Nanobody substitutions against 7,8-dihydroneopterin aldolase

The target was 7,8-dihydroneopterin aldolase from a Chitinophagaceae bacterium: MLTISLEDMKFHSGHGIYPEEKVIGNDFIVDISVSIEDKVPVDHLSQTVDYEKVYDTLSEEMGKVTPMLETLAYSCISKIKEDFPQSKTIKIKISKLHPPMPGEVGKSTITLDKTFDN

The starting nanobody, numbered sequentially along the chain, was: EVQLVESGGGLVQAGDSLRLSCTASGRTSGIIAMAWFRQAPGKEREFVSVIRLRRGIADYADSVRGRFSISADSAKNTVYLQMNSLKPEDTAVYYCAVTEWYYFGGWSYPENYEHWGQGTQVTVSS

Predicted complex (target, then binder):
């Protein structure tokens, strides 16, 4: 099993349920891991997961302001699976920094881990 | 931390060219865009140009489009601003700025940049 990960992807976006979040925005950190079946040799980009395509797809989805982070996570995984149909697992973590809630909370995080029968 | 050092400013005559450079050092691996802003005396800091480093995508303020060109050398963490056909109106302190955050359409806003250089003076005489 070959796993390819992008970590600490930083986006400023308006995701959230409060109207002021859409205007001012919040800081988000995204981590993603994509696992495929390892076939040797891997000597062509089409035989593996392209980091640049993963980033492009995630940046597009992060630009679509979404009230619920769970919905955003599902959308991101769905688009990545579409780009890389050979994916066996896709795990995404989306953290909202300094979320608008009572108390001192550094971040709130949603994690979605999907396994696929190919 | 990130430090930015600008260079290449000076006194020139209208119609001349200058090339500014800005080198980032320190924790630079997360920088996704580098920009130039300028501030003339008594005026607000104004957007000049930005380059998004991953794909080399550049954008410009209308007042400099066609005269200024931004480029980057990612191996050196350096951005350049080639300023051609300079006018007295281009006289300002030029600031380099960087961000680690991806902004959807907000690249021209100074508040979206976390680290700033000290500035380099460009003076264009008639």
């Amino acid at each position: 099993m070959l796993t390819i990960s992008l970590e600490d992807m930083k986006f400023h976006s308006g995701h959230g349920i409060y109207p002021e979040e859409k205007v001012i925005g919040n800081d988000f950190i995204v981590d993603i891991s994509v696992s495929i079946e390892d076939k040797v040799p891997v000597d062509h980009l089409s035989q593996t997961v392209d980091y640049e395509k993963v980033y492009d797809t995630l940046s597009e989805e992060m630009g679509k302001v979404t009230p619920m982070l769970e919905t955003l996570a599902y959308s991101c995984i769905s688009k990545i699976k579409e780009d890389f149909p050979q994916s066996k697992t896709i795990k995404i973590k989306i953290s909202k920094l300094h979320p608008p809630m009572p108390g001192e909370v550094g971040k709130s995080t949603i994690t979605l881990d999907k396994t696929f029968d190919n | 931390e990130v430090q930015l050092v600008e260079s290449g400013g000076g006194l020139v005559q209208a119609g001349d060219s200058l090339r500014l450079s800005c080198t980032a050092s320190g924790r630079t691996s997360g920088i996704i865009a580098m920009a130039w802003f300028r501030q003339a005396p008594g005026k607000e800091r104004e957007f000049v140009s930005v380059i998004r480093l991953r794909r080399g995508i550049a954008d410009y303020a209308d007042s400099v489009r066609g005269r200024f060109s931004i480029s980057a050398d990612s191996a050196k963490n350096t951005v350049y601003l080639q300023m051609n056909s300079l006018k007295p109106e281009d006289t300002a302190v030029y600031y380099c700025a960087v961000t680690e955050w991806y902004y959807f359409g907000g690249w021209s806003y100074p508040e979206n940049y976390e680290h700033w250089g000290q500035g380099t003076q460009v003076t264009v005489s008639s």

All structures and binding outcomes below were computed, with no experimental measurements behind them.

1. Y102F+Y103H+F104M gave a much poorer predicted binder than the starting design, which remained the template. In the template, these CDR3 residues lay along a target strand: Y102 made main-chain hydrogen bonds with the target's K10 and H12 and packed against its F11, while Y103 rested on H12. F104 reached the target's F11 and S13 and the helical residues S59, M62 and G63. The variant could not be placed reliably, and no single substitution could be blamed.

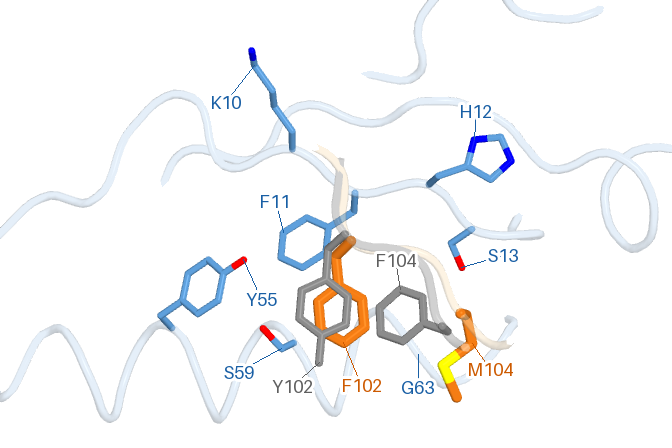
Y102F and F104M are shown near target K10, F11, H12 and S13, with old side chains in gray, new ones in orange and target residues in blue. Here and below, any dashes link polar atoms that lie close in one sampled model; some don't hold up in repeat predictions, and the text doesn't count them.

2. With Y102V alone, predicted binding was stronger, and this design became the template. V102 kept the backbone hydrogen bonds to the target's K10 and H12 and still packed against F11, so the ring was dispensable. Beta-branched valine favors an extended backbone and may have suited pairing with the target strand, although the contacts themselves did not explain the gain.

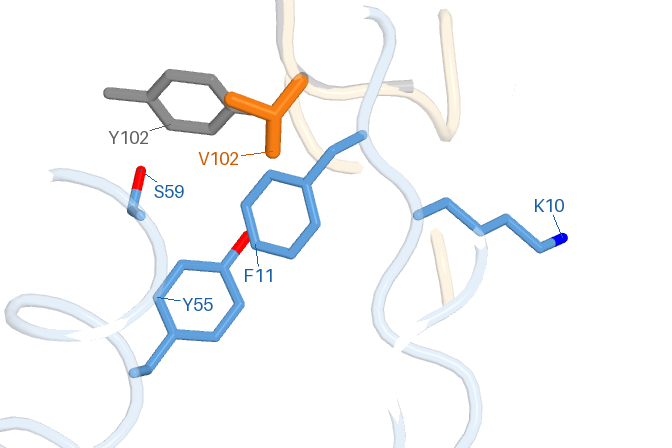
Y102V is shown with target K10, F11, Y55 and S59.

3. The R52T+R55S+V102Y design was predicted to bind more weakly and was set aside. Binder position 52, in CDR2, had no persistent contact before or after, but neighboring S55 lost the salt bridge that R55 had made to D56 on the target helix. Tyrosine at 102 made the same contacts as valine, yet reversed the previous gain. Either that reversal or the lost charge pair could have contributed.

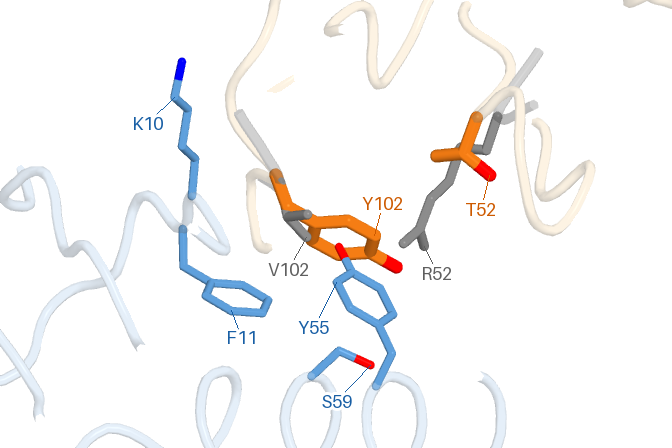
V102Y and R52T are shown with target K10, F11, Y55 and S59.

4. F104N made the modelled interface deteriorate sharply, so the template kept phenylalanine. Its ring had spanned the target's strand and helix, contacting F11, S13, S59, M62 and G63; with asparagine, no dependable binding mode emerged. A small polar amide was probably unable to replace that broad nonpolar surface. As a lone substitution, this singled out F104 as a likely anchor.

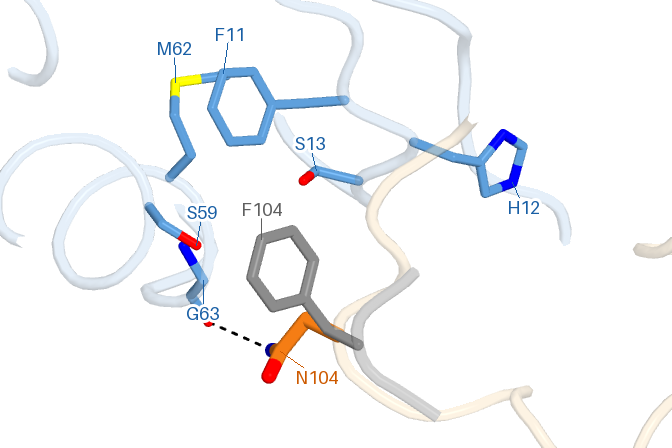
F104N is shown among target F11, H12, S13, S59, M62 and G63.

5. R55K+G105N+Y109R produced a better predicted binder, and all three substitutions were carried forward. K55 preserved the salt bridge to the target's D56, suggesting that either positive side chain could serve there. CDR3 positions 105 and 109 made no lasting target contact in either form. The contacts therefore offered no reason for the improvement, which could not be credited to any one change.

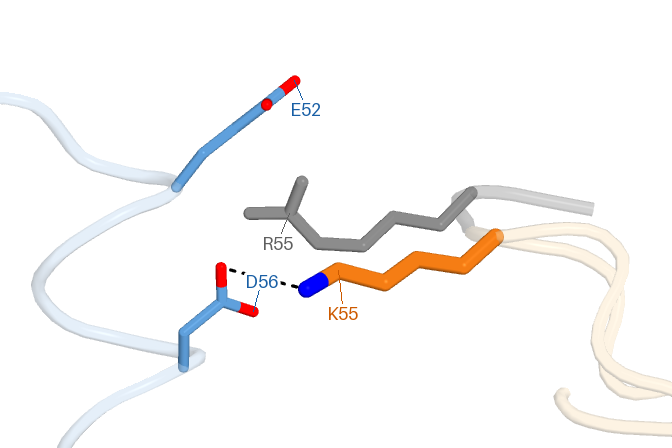
R55K is shown beside target E52 and D56.

6. For K55N+W101Y+F104Q, predicted binding was far weaker, and the template stood. No trustworthy pose was obtained. The substitutions removed the charge facing the target's D56, shrank the CDR3 indole that had covered target K10, F11, D27 and L97, and put an amide in place of the F104 ring. The last change echoed F104N and might have been enough, so little could be concluded about tyrosine at 101.

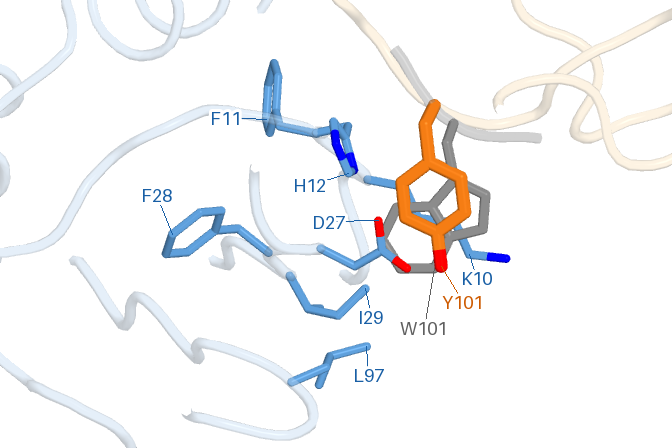
W101Y is shown with target K10, F11, H12, D27, F28, I29 and L97.

7. K55A+V102E+F104Y was a poorer predicted binder and was not retained. A55 gave up the salt bridge to the target's D56. E102 kept the backbone pairing and F11 packing and added a hydrogen bond to the target's Y55. Y104 still lay against target S13, M62 and G63, and both packed with and hydrogen-bonded to S59, but no longer contacted F11. The new polar contacts apparently did not make up for the lost charge pair and aromatic packing.

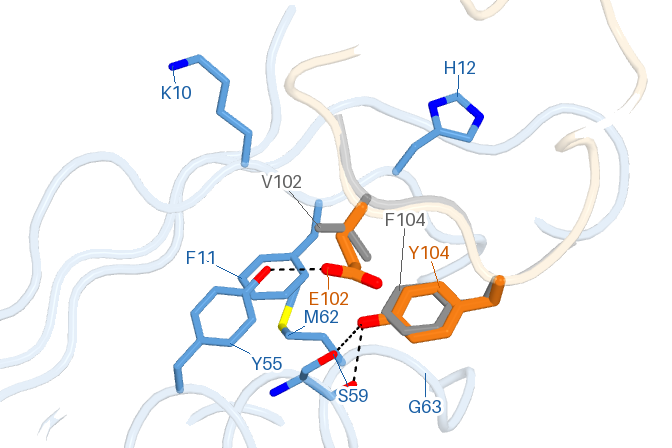
F104Y and V102E are shown with target K10, F11, H12, Y55, S59, M62 and G63.

8. P110E left predicted binding essentially unchanged, and proline stayed in the template. Neither side chain at this CDR3 position engaged the target consistently. Exchanging a rigid ring for a flexible acid was presumably tolerated because the position lay outside the binding surface.

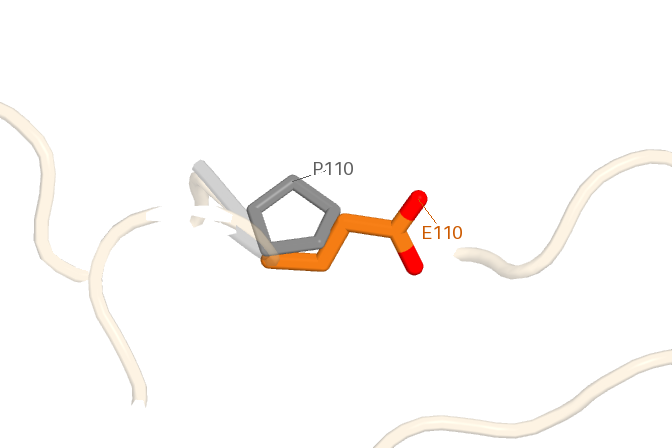
P110E is shown, with no target residue near enough to be drawn.

9. The modelled interface deteriorated greatly with R54S+Y103F+F104L, which was discarded. In the template, R54 of CDR2 lay against the target's Y55 and paired with its D56, Y103 rested on H12, and F104 covered F11, S13, M62 and G63. The variant had no convincing pose. Leucine may have been a poor substitute for a flat ring despite being hydrophobic, but serine also removed a long cationic side chain, and the effects could not be separated.

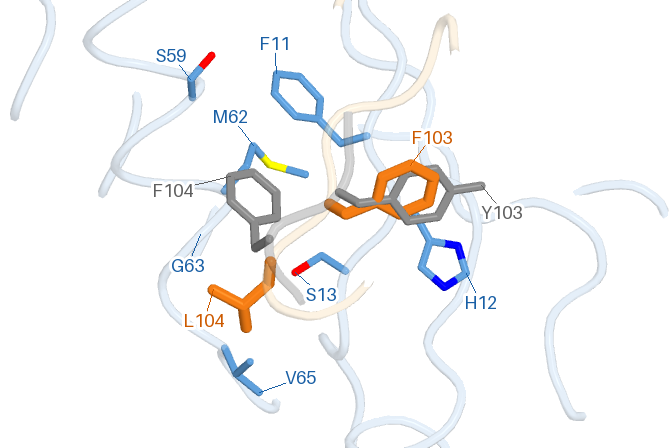
F104L and Y103F are shown with target F11, H12, S13, S59, M62, G63 and V65.

10. R52E+T99S+Y113F was predicted to bind more tightly and became the new template. None of these binder positions, 52 in CDR2 and the others in CDR3, held a steady target contact before or after. Elsewhere, the salt bridge from the binder's E100 to the target's K10 disappeared, suggesting that it was not essential. An indirect effect on loop shape was possible, but the contacts did not account for the gain.

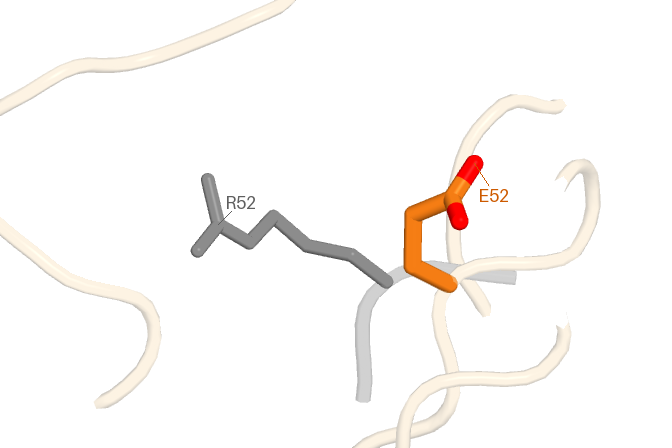
The binder's R52E is shown, with no target residue within drawing range.

11. R54Q gave weaker predicted binding, and arginine was kept. R54 had formed salt bridges with the target's E52 and D56 while packing against Y55; glutamine only grazed E52 and Y55. Since nothing else was changed, this supported the view that the acidic face of the helix favored a long, positive side chain over a shorter neutral one.

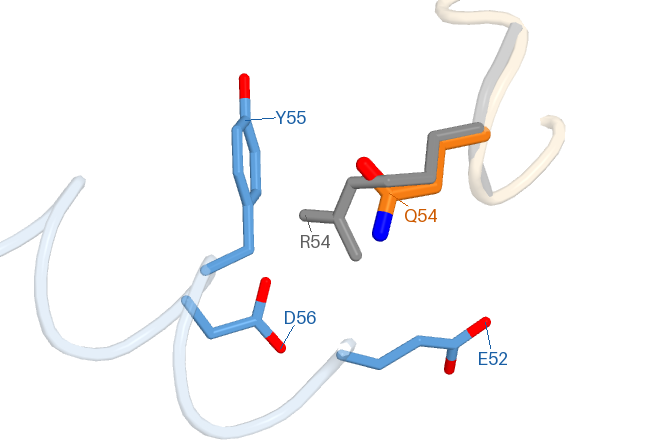
R54Q is shown facing target E52, Y55 and D56.

12. R54P+Y103F+F104Y was a far poorer predicted binder, leaving the template as it was. P54 merely brushed the target's E52, losing arginine's salt bridges and Y55 packing. F103 still rested on the target's H12. Y104 hydrogen-bonded to the backbone of target S59 but, as in design 7, lost contact with F11. The binder's E100 regained its salt bridge to K10 without rescuing the design. The losses at 54 and 104 were the likeliest causes, and proline may also have constrained CDR2.

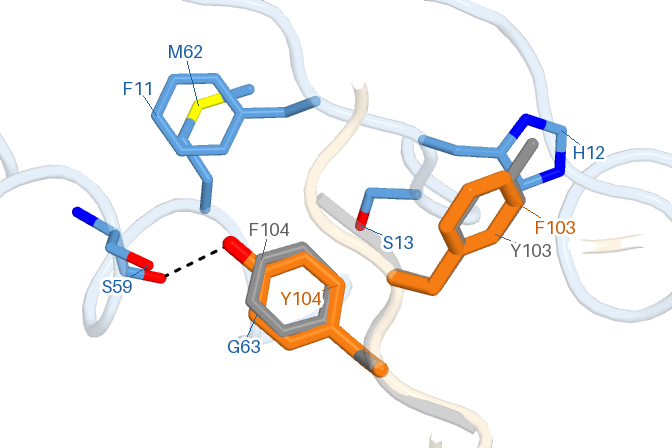
F104Y and Y103F are shown with target F11, H12, S13, S59, M62 and G63.

13. With R27T+R54K+Y103R, predicted binding was much weaker, and the template was again retained. T27, in CDR1, made no stable contact and removed a positive charge from near the target's K10, which in principle should have relieved repulsion. K54 kept the contacts with target Y55 and D56 but lost the salt bridge to E52, perhaps because lysine's compact amino group spanned the acids less well than a guanidinium. R103 still packed on the target's H12, though without an aromatic ring. Which change mattered most was unresolved.

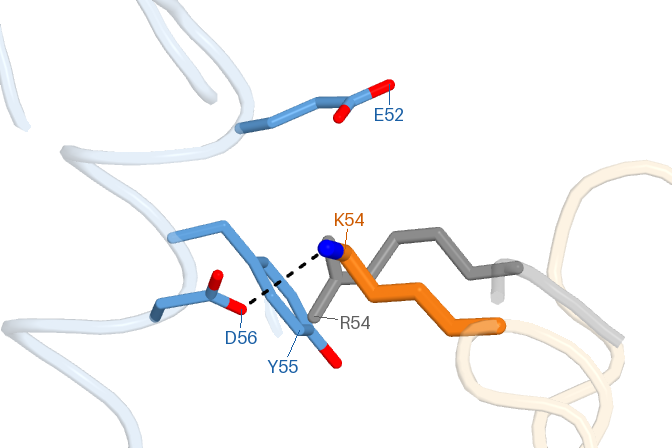
R54K is shown facing target E52, Y55 and D56.

14. W101D+V102I+Y103T was predicted to bind far more weakly and was dropped. The template's W101 had covered target K10, F11, D27 and I29, with V102 paired to the strand and Y103 on H12. The variant could not be positioned with confidence. Isoleucine was a conservative change, so the loss of the flanking rings was the more plausible cause, possibly compounded by placing an aspartate near the target's D27.

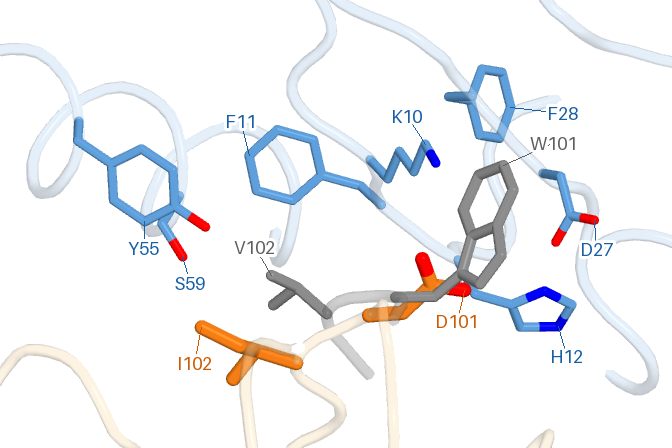
W101D and V102I are shown on the variant overlaid on the template's pose, with target K10, F11, H12, D27, F28, Y55 and S59.

15. K55N+E100L+V102A caused a large deterioration in the modelled interface and was not adopted. N55 lost the salt bridge to the target's D56, while L100, like the glutamate before it, scarcely reached K10. A102 kept the backbone pairing and F11 contact. The unchanged binder residue F104 shifted, however, leaving target F11, S59 and M62 to pack against H12 and G14 and form a main-chain hydrogen bond with H12. Alanine may have supported the loop less well, but its effect could not be separated from those of the other substitutions.

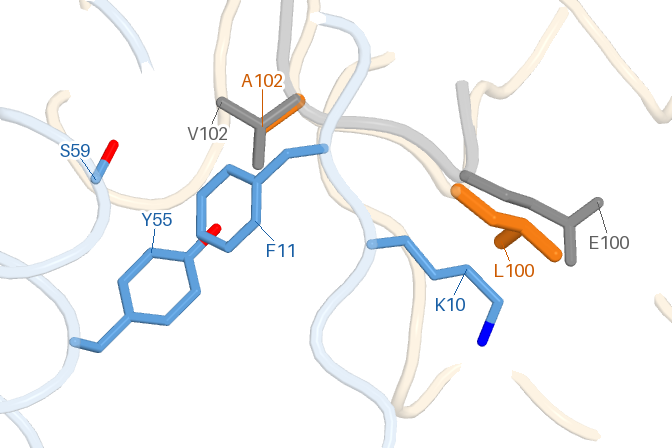
V102A and E100L are shown with target K10, F11, Y55 and S59.

Design 10 was the best overall, carrying R52E+R55K+T99S+Y102V+G105N+Y109R+Y113F relative to the start. It was a far better predicted binder than the starting nanobody, although its modelled interface was only moderately confident.

Its sequence was: EVQLVESGGGLVQAGDSLRLSCTASGRTSGIIAMAWFRQAPGKEREFVSVIELRKGIADYADSVRGRFSISADSAKNTVYLQMNSLKPEDTAVYYCAVSEWVYFNGWSRPENFEHWGQGTQVTVSS

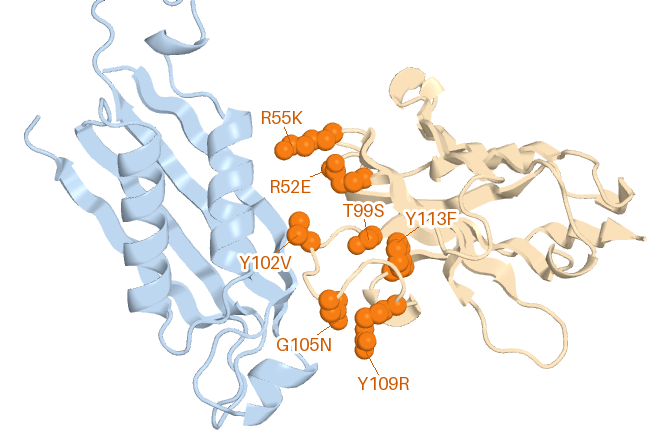
The final complex is shown with the target in pale blue, the binder in pale orange and side chains that differ from the start as orange spheres.

The predictions favored a binder that paired CDR3 with the target's K10 to H12 strand and presented positive CDR2 side chains to the acidic helix. Phenylalanine was preferred at binder position 104, bridging target F11 and S13 with S59, M62 and G63; tyrosine designs kept a pose but fared worse, and those with smaller or nonaromatic replacements had no reliable pose. At 102, where the hydrogen bonds came from the backbone, valine was favored over tyrosine. The binder's W101, over target K10, F11, D27 and I29, and Y103, on H12, appeared worth keeping as large aromatics, although neither was tested alone. In CDR2, the predictions favored arginine at 54, reaching the target's E52, Y55 and D56, and lysine or arginine at 55, facing D56. They argued against neutralizing those charges, stripping the CDR3 rings, or trading that packing for extra hydrogen bonds.